Fitting a nanobody to a helix and strand of a UPF0235 protein

A surface rich in alanine offers a binder little to grip, since its side chains are mere methyl groups, and any polar atom buried beside them must trade water for a new partner. That is the problem at this site on the UPF0235 protein A2X53_07800, where an alanine-rich helix lies next to a short stretch of strand and several loops. Nothing here is measured at the bench: the structures and all effects on binding are computed.

The target sequence: MTAPPSTREARLLHVRVRPGASRSEVLGWEGETLRVCVTSPPEEGRATRAVAALLAAALGVPPSSVELVRGGAARDKFFRVRGLDPAGLKARLGKESSR

The starting nanobody: QVQLQESGGGLVAAGGSLRLSCAASGNSIEFYNMGWYRQAPGKERELVASINSGGSTNYADSVKGRFTISRDNAKNTVYLAMASLKPEDTAVYYCAAAPVLGGGPSITSASDVKYWGQGTQVTVSS

Folding the sequences together gives this model.
């Protein structure tokens, strides 16, 4: 409980992104992967900024608190959220995706 | 983290029109379900209109056909166009935002609202 998390990987949020959607939305969890969609086109940078802002809205934090660590050009992106531990993120970002 | 500021309220004669604006800052409204609530003296705050991040709208029965909610993501602003105003529309009108999460309704209950504006008074004289 007082011990820090063991690695940086324990603090990364894995996000699977659907760009070019009709709306931006947090779709839910698939295992340890959060599924999201954004209206931004798939071009590098635009989708990443949109996803960071969407996550910030969902978590109640400033967009600057959500930093891309890996996956800039990929649909699988990994974010660090300042001040929040990954276990707390799962609870804040909703339930397992519905079918 | 979004801040909301309403404008456009005032005094108007019955049958008249007003357009309320809600300017947002801190994040893009694209990532929020947005709504307008109102509170008349002695009454509970009630949903007037909502617009989700995809543009789908919902209206209270009492305003359906007279009010139109819209959003302009480029200006980070939500509007409420009010027409055919009646004295019973007199209230303080509040802009509301709830983050998009899980795809279900997220602005239809005041308890789901995460962020409120300061309110703008609308007074409709008979």

Numbering runs sequentially along each chain and follows no antibody scheme. In the starting model, CDR1 covers the target's helix with Phe31 and Tyr32 and makes hydrogen bonds through Asn27 and Glu30. CDR2 contributes Ser53, while CDR3, from Pro99 to Gly102, runs from the helix to the strand. Each step is compared with the template, meaning the best design so far, which at first is this starting nanobody.

The first step combines Ser53Ala in CDR2 with Val100Phe in CDR3, and it comes out far behind in the prediction. In the template, Ser53 hydrogen bonds to the backbone of target Ser24, and Val100 rests against target Glu25. The variant has no reliable placement on the target. Either the missing hydroxyl or the bulky new ring could be responsible, and this step cannot separate them.

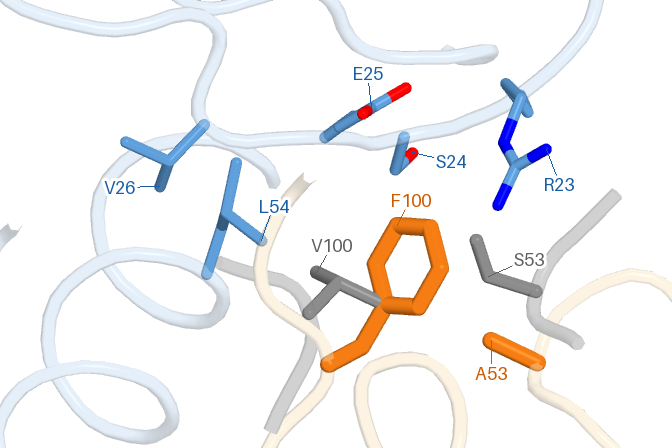
Ser53Ala and Val100Phe near target Arg23 to Val26 and Leu54, with old side chains in gray, new ones in orange and target residues in blue. These views use one predicted model apiece and draw its polar contacts as dashes; the text goes by what most predictions agree on, which may be fewer bonds.

Ser53Asp, made alone, also ranks far lower. The hydroxyl that suits the backbone of target Ser24 becomes a carboxylate, and the model no longer settles on a binding mode. Aspartate normally cannot donate a side-chain hydrogen bond and is costly to strip of water, so it may be a poor replacement this close to the target's main chain.

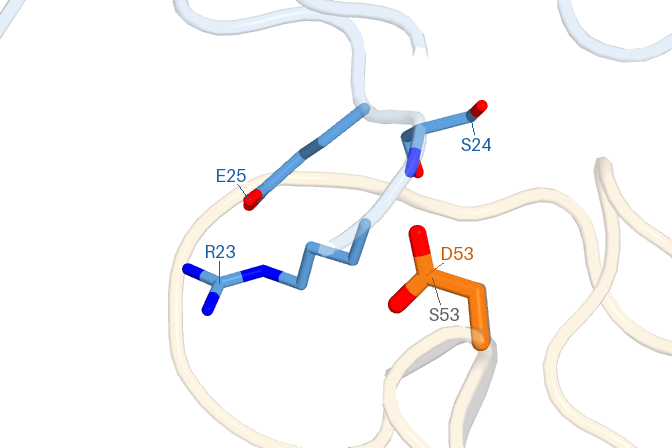
Ser53Asp overlaid on the earlier pose, with target Arg23, Ser24 and Glu25.

In CDR1, Asn27Phe is strongly disfavored by the calculation. Asn27 hydrogen bonds to the backbone of target Ala53 in the helix and leans against target Pro63. A phenyl ring could in principle lie against a proline, but it cannot replace the amide's hydrogen bond. The modelled complex is too uncertain to show where the ring goes.

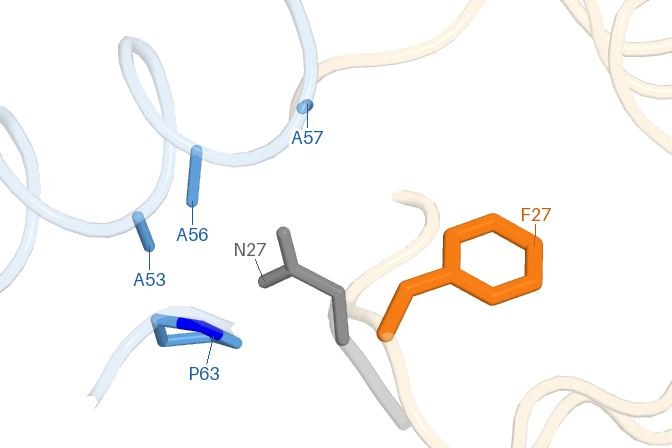
Asn27Phe superposed on the earlier pose, beside target Ala53, Ala56, Ala57 and Pro63.

Pro99Ile, in CDR3, ranks far below the template. The proline ring sits against target Ala57 and Ala58, and with isoleucine there is no trustworthy arrangement of the chains. Since both residues are nonpolar, I suspect that what matters is proline's compact shape or its restraint on the loop backbone.

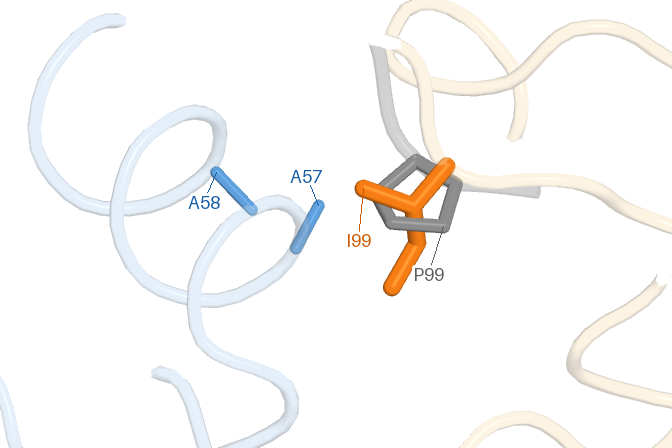
Pro99Ile next to target Ala57 and Ala58.

With Leu101Gln, further along CDR3, the design falls far behind in the prediction. Leu101 lies against target Val26 and Leu93, a plainly hydrophobic patch. Glutamine is similar in size, but its amide would probably find no partner among those side chains. Its contacts cannot be read, because the variant is not placed with any certainty.

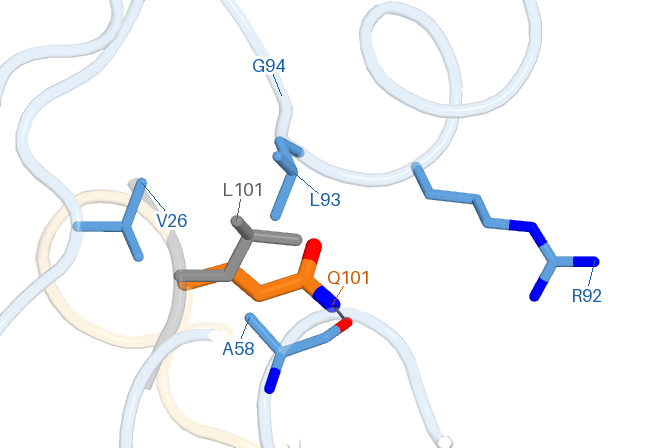
Leu101Gln among target Val26, Ala58 and Arg92 to Gly94.

The next step, Pro99Gln, is heavily disfavored. A flexible polar side chain replaces the ring that covers target Ala57 and Ala58, and no dependable complex emerges. Those methyl groups offer an amide nothing to bond with, although the isoleucine result suggests that losing proline is costly whatever the polarity of its replacement.

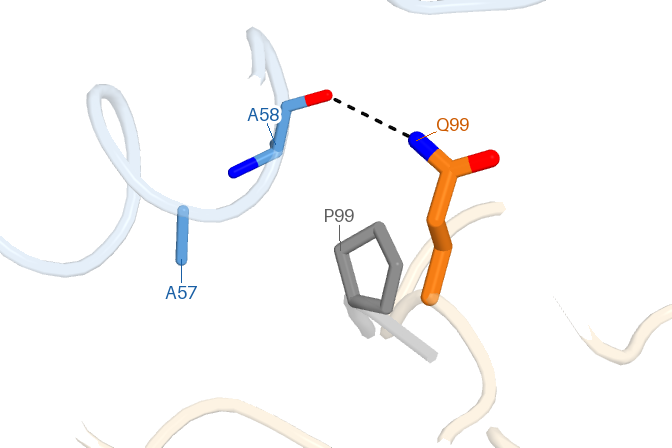
Pro99Gln beside target Ala57 and Ala58.

Pro99Tyr likewise ranks much lower. Tyrosine could spread a broad face over target Ala57 and Ala58, but it needs far more room than proline and frees the backbone. The binding geometry is again unresolved, so crowding and a change in loop shape both remain possible.

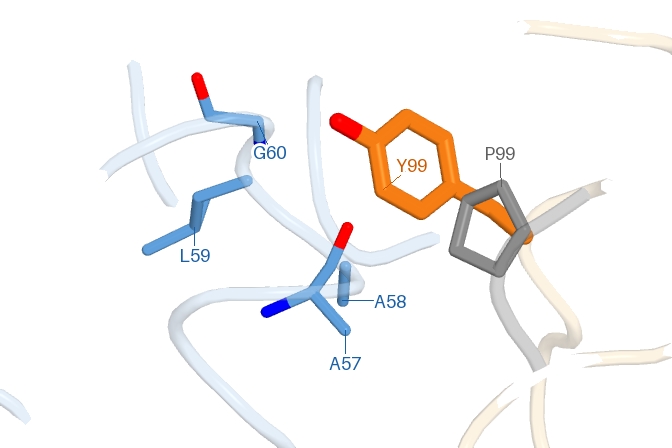
Pro99Tyr laid over the earlier pose, with target Ala57 to Gly60.

Pairing Asn27Asp in CDR1 with Leu101Met in CDR3 puts the design far behind in the prediction. Aspartate keeps the outline of asparagine but lacks the donor that presumably serves the backbone of target Ala53. Methionine remains hydrophobic, though it is more flexible than the leucine touching target Val26 and Leu93. With both changed and no credible pose, neither can be singled out.

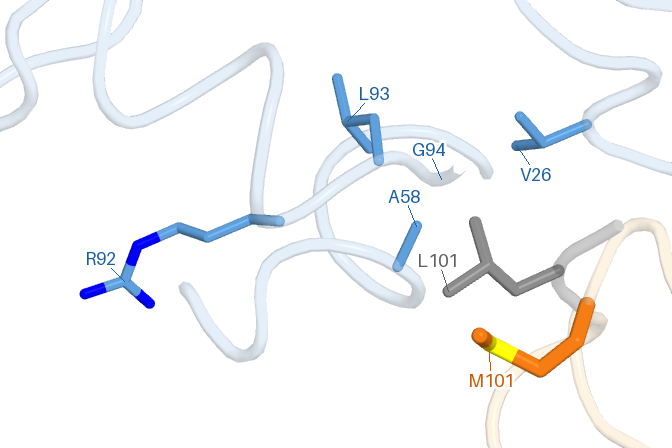
Leu101Met overlaid on the earlier pose, near target Val26, Ala58 and Arg92 to Gly94.

The calculation strongly disfavors Gly103Pro in CDR3. Gly103 has no persistent contact with the target, so its contacts do not explain why the variant loses a well-defined pose. Glycine can adopt backbone angles that proline cannot, and the substitution may distort neighboring Gly102, whose main chain hydrogen bonds to that of target Val26.

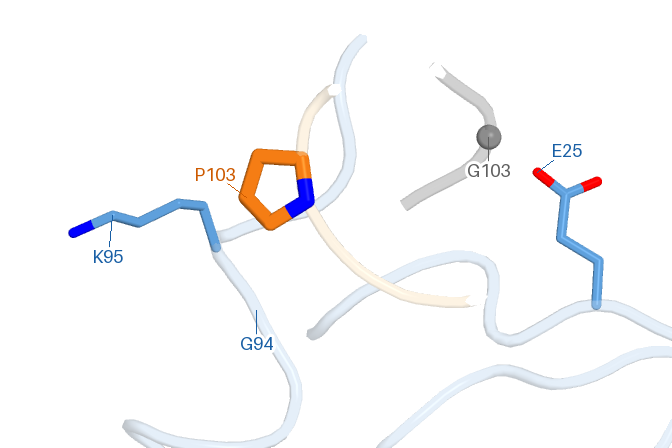
Gly103Pro superposed on the earlier pose, with target Glu25, Gly94 and Lys95.

Glu30Leu, in CDR1, ranks far lower than the template. The glutamate hydrogen bonds to target Ser24 and Thr39, both loop residues with hydroxyl groups. A leucine side chain can make no such bonds, and the model cannot position this variant reliably. This polar corner seems to need a polar partner.

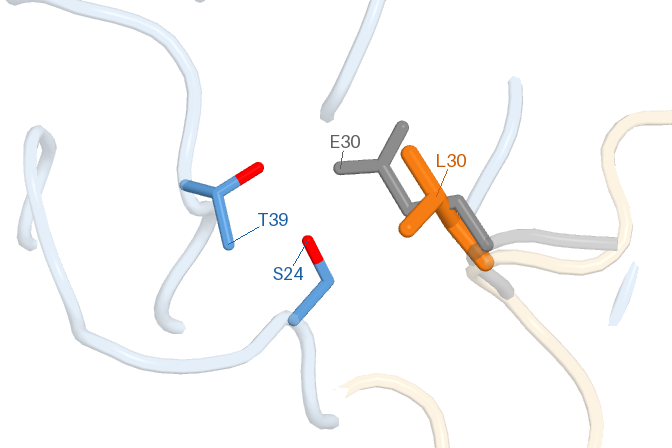
Glu30Leu laid over the earlier pose, beside target Ser24 and Thr39.

Tyr32Gly, in the same loop, comes out a long way behind in the prediction. The tyrosine covers target Ala57, whereas glycine leaves no side chain and loosens the backbone. Either effect could account for the ill-defined complex that results.

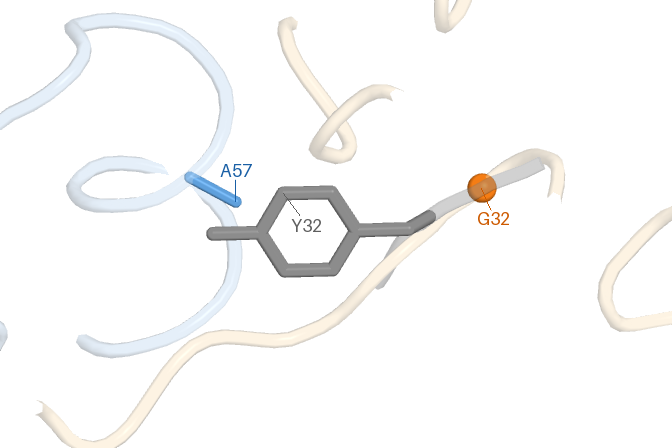
Tyr32Gly overlaid on the earlier pose, with target Ala57.

Tyr32Phe in CDR1, together with Tyr115Ala in CDR3, comes out ahead in the prediction. Phe32 covers target Ala57 as the tyrosine does, so that contact needs no hydroxyl. Tyr115 only grazes target Gly60, and Ala115 makes no lasting contact. Set beside the glycine result, this suggests that the ring is the useful part of binder residue 32, but the gain could come from either substitution. Both are carried into the new template.

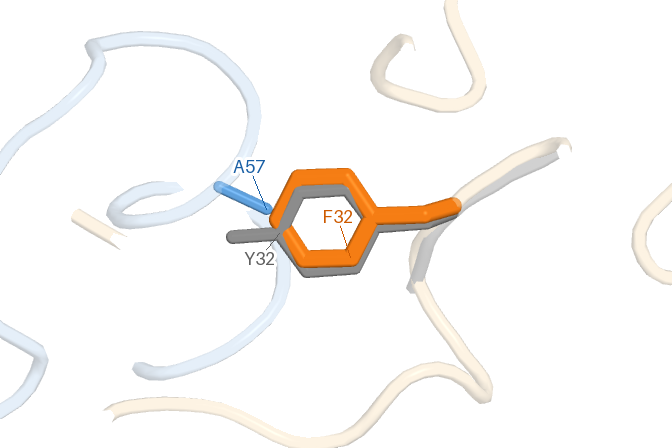
Tyr32Phe against target Ala57.

On this template, Ser53Ile ranks far lower. The binder's Ser53 here only brushes target Arg23 and Ser24, while isoleucine settles against Arg23. Elsewhere, binder Glu30 loses its hydrogen bond to target Thr39, and binder Pro99 loses contact with target Ala57. My reading is that the larger side chain makes its own contact at the price of shifting the other loops.

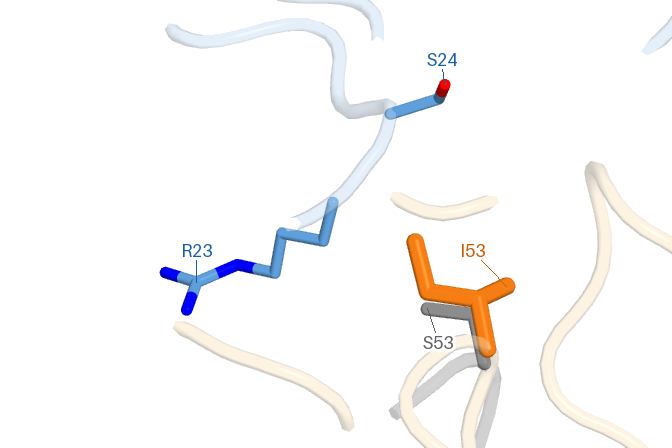
Ser53Ile beside target Arg23 and Ser24.

Asn52Trp, next door in CDR2, is disfavored by the calculation. Asn52 makes only glancing contact with target Arg23. Tryptophan often stacks against arginine, but here it forms no consistent contact with the target at all. The extra bulk buys nothing visible, and the contacts do not say why it does harm.

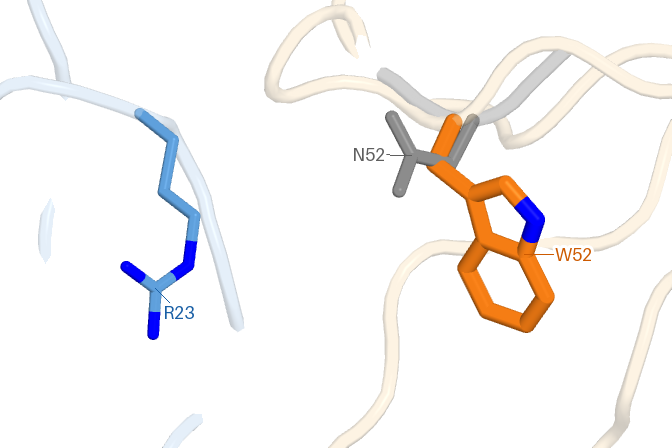
Asn52Trp with target Arg23.

Leu101Ile ranks higher and joins the template. Before the change, the leucine touches target Val26, Ala58 and Leu93; the isoleucine keeps Val26 and Ala58 and gives up Leu93. Added contact therefore does not explain the gain. Isoleucine branches closer to the backbone, which may steady CDR3 or fit the patch more snugly, an idea consistent with the poor showing of the variants carrying flexible glutamine or methionine.

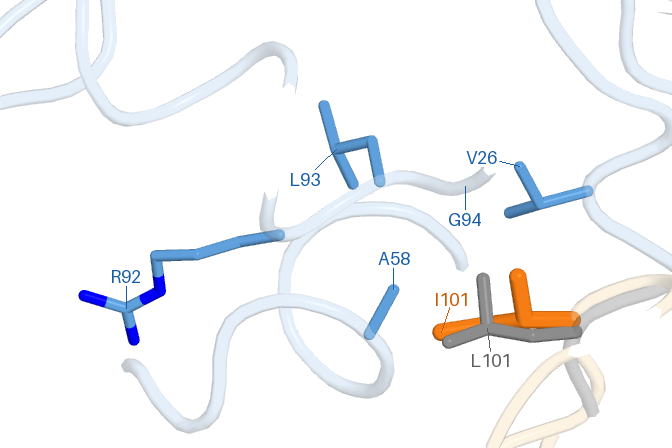
Leu101Ile among target Val26, Ala58 and Arg92 to Gly94.

Asn27Phe, tried on the updated template, again comes out far behind in the prediction. This time the structure can be interpreted: the hydrogen bond to the backbone of target Ala53 and the contact with target Pro63 disappear, and the ring finds no stable partner. The binder's framework residue Gln1 also loses its main-chain hydrogen bond with target Val61, and binder Pro99 leaves target Ala58. Binder Ser53 regains its bond to the backbone of target Ser24, which evidently does not compensate.

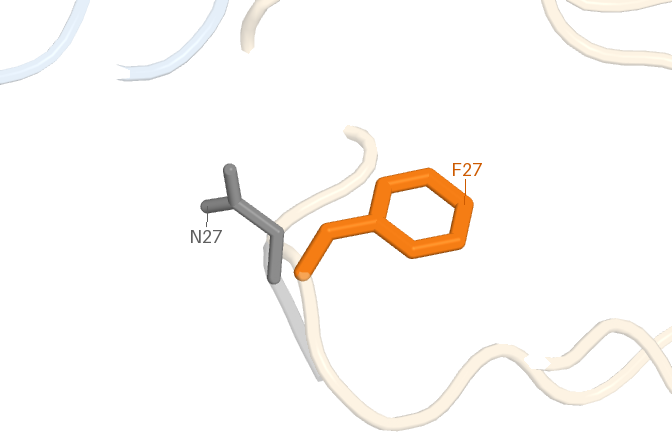
Asn27Phe with the old binder laid onto the new pose, and no target residue near enough to draw.

Pro99Phe is disfavored by a wide margin. Proline in this template touches target Ala58, whereas phenylalanine reaches target Val26, Leu54, Ala57 and Ala58. Locally that looks attractive, but binder Phe31 comes away from target Ala50, and binder Val100 loses both its contact with target Glu25 and its main-chain hydrogen bond with target Val26. The ring seems to act as a wedge, disturbing a fit that proline permits.

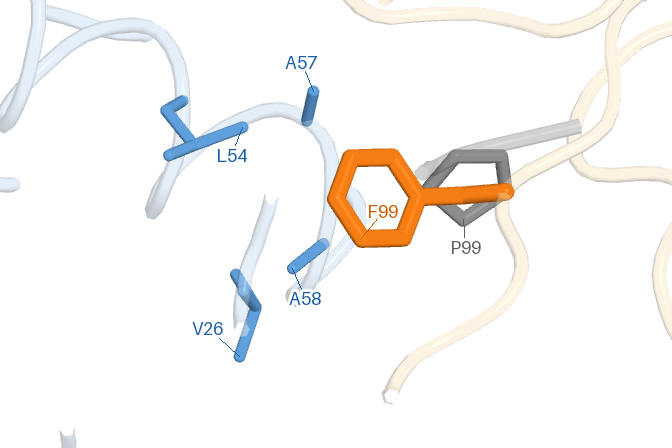
Pro99Phe with target Val26, Leu54, Ala57 and Ala58.

The calculation favors Val100Ala, which is carried forward. Alanine gives up the valine's contact with target Glu25 but keeps the main-chain hydrogen bond with target Val26. Meanwhile binder Glu30 gains a hydrogen bond to target Ser24, and binder Ser53 gains one to that residue's backbone. A smaller side chain may let the nanobody seat more comfortably along the strand. That would also fit the earlier Val100Phe result, although Ser53 changes in that variant too.

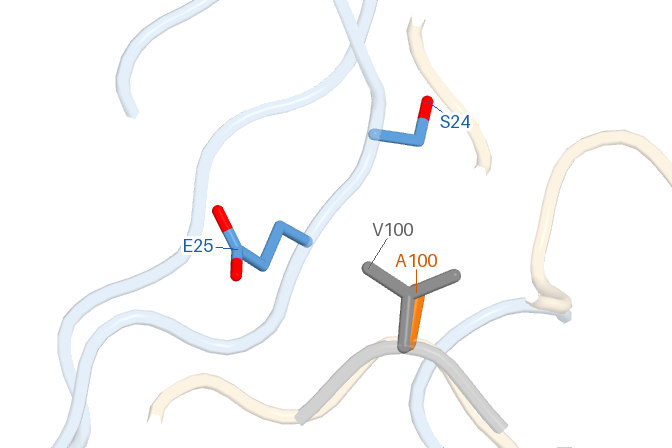
Val100Ala beside target Ser24 and Glu25.

Asn27Val ranks below the template. Valine keeps neither the hydrogen bond to the backbone of target Ala53 nor the contact with target Pro63. Binder Gln1 also loses its main-chain bond and its packing with target Val61, while binder Ala100 picks up contact with target Glu25. Since a small nonpolar residue loses ground here as well as a large one, the missing amide is a likelier cause than bulk alone.

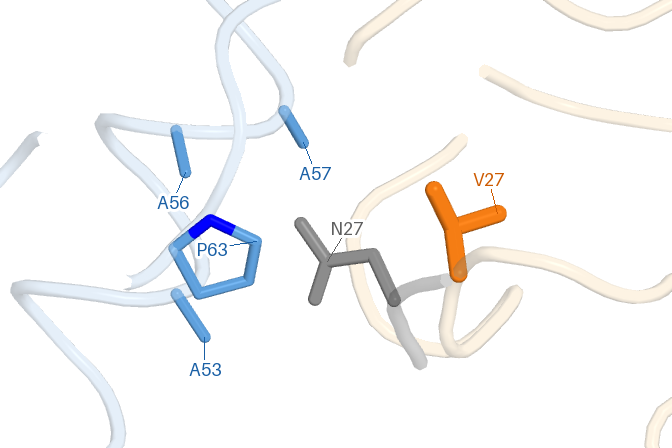
Asn27Val near target Ala53, Ala56, Ala57 and Pro63.

The best design overall carries Tyr32Phe, Val100Ala, Leu101Ile and Tyr115Ala. It ranks far higher than the starting nanobody, and its interface is predicted with confidence, though whether it really binds is unknown.

Its sequence: QVQLQESGGGLVAAGGSLRLSCAASGNSIEFFNMGWYRQAPGKERELVASINSGGSTNYADSVKGRFTISRDNAKNTVYLAMASLKPEDTAVYYCAAAPAIGGGPSITSASDVKAWGQGTQVTVSS

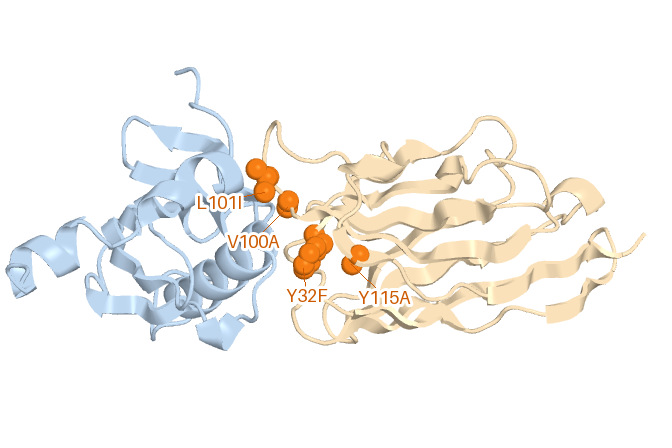
The whole final complex, with the target in pale blue, the binder in pale orange and the side chains that differ from the start as orange spheres.

What the predictions favor against this target is close nonpolar packing on the helix, bordered by hydrogen bonds that often use the target's main chain. Aromatic rings suit CDR1, where binder Phe32 covers target Ala57 and binder Phe31, which is never varied, meets target Ser24, Ala50, Ala53 and Leu54. In CDR3 the preference is for compact residues: proline at 99 against target Ala57 and Ala58, alanine at 100, and a branched hydrophobic side chain at 101, best of all isoleucine among those tried, against target Val26 and Ala58. In this arrangement the backbones of binder Ala100 and Gly102 pair with that of target Val26, and glycine is preferred to proline at binder position 103.

Around that core, the predictions favor keeping the binder's polar residues: the Asn27 amide for the backbone of target Ala53, the Glu30 carboxylate for target Ser24 and Thr39, and the small Ser53 hydroxyl for the backbone of target Ser24. They disfavor making these positions hydrophobic, enlarging binder residues 52 or 53, stripping the side chain from 32, putting a polar group at 101 or replacing Pro99. A larger side chain that wins contacts of its own can still rank far lower, so each substitution is best judged by what happens to the whole modelled interface.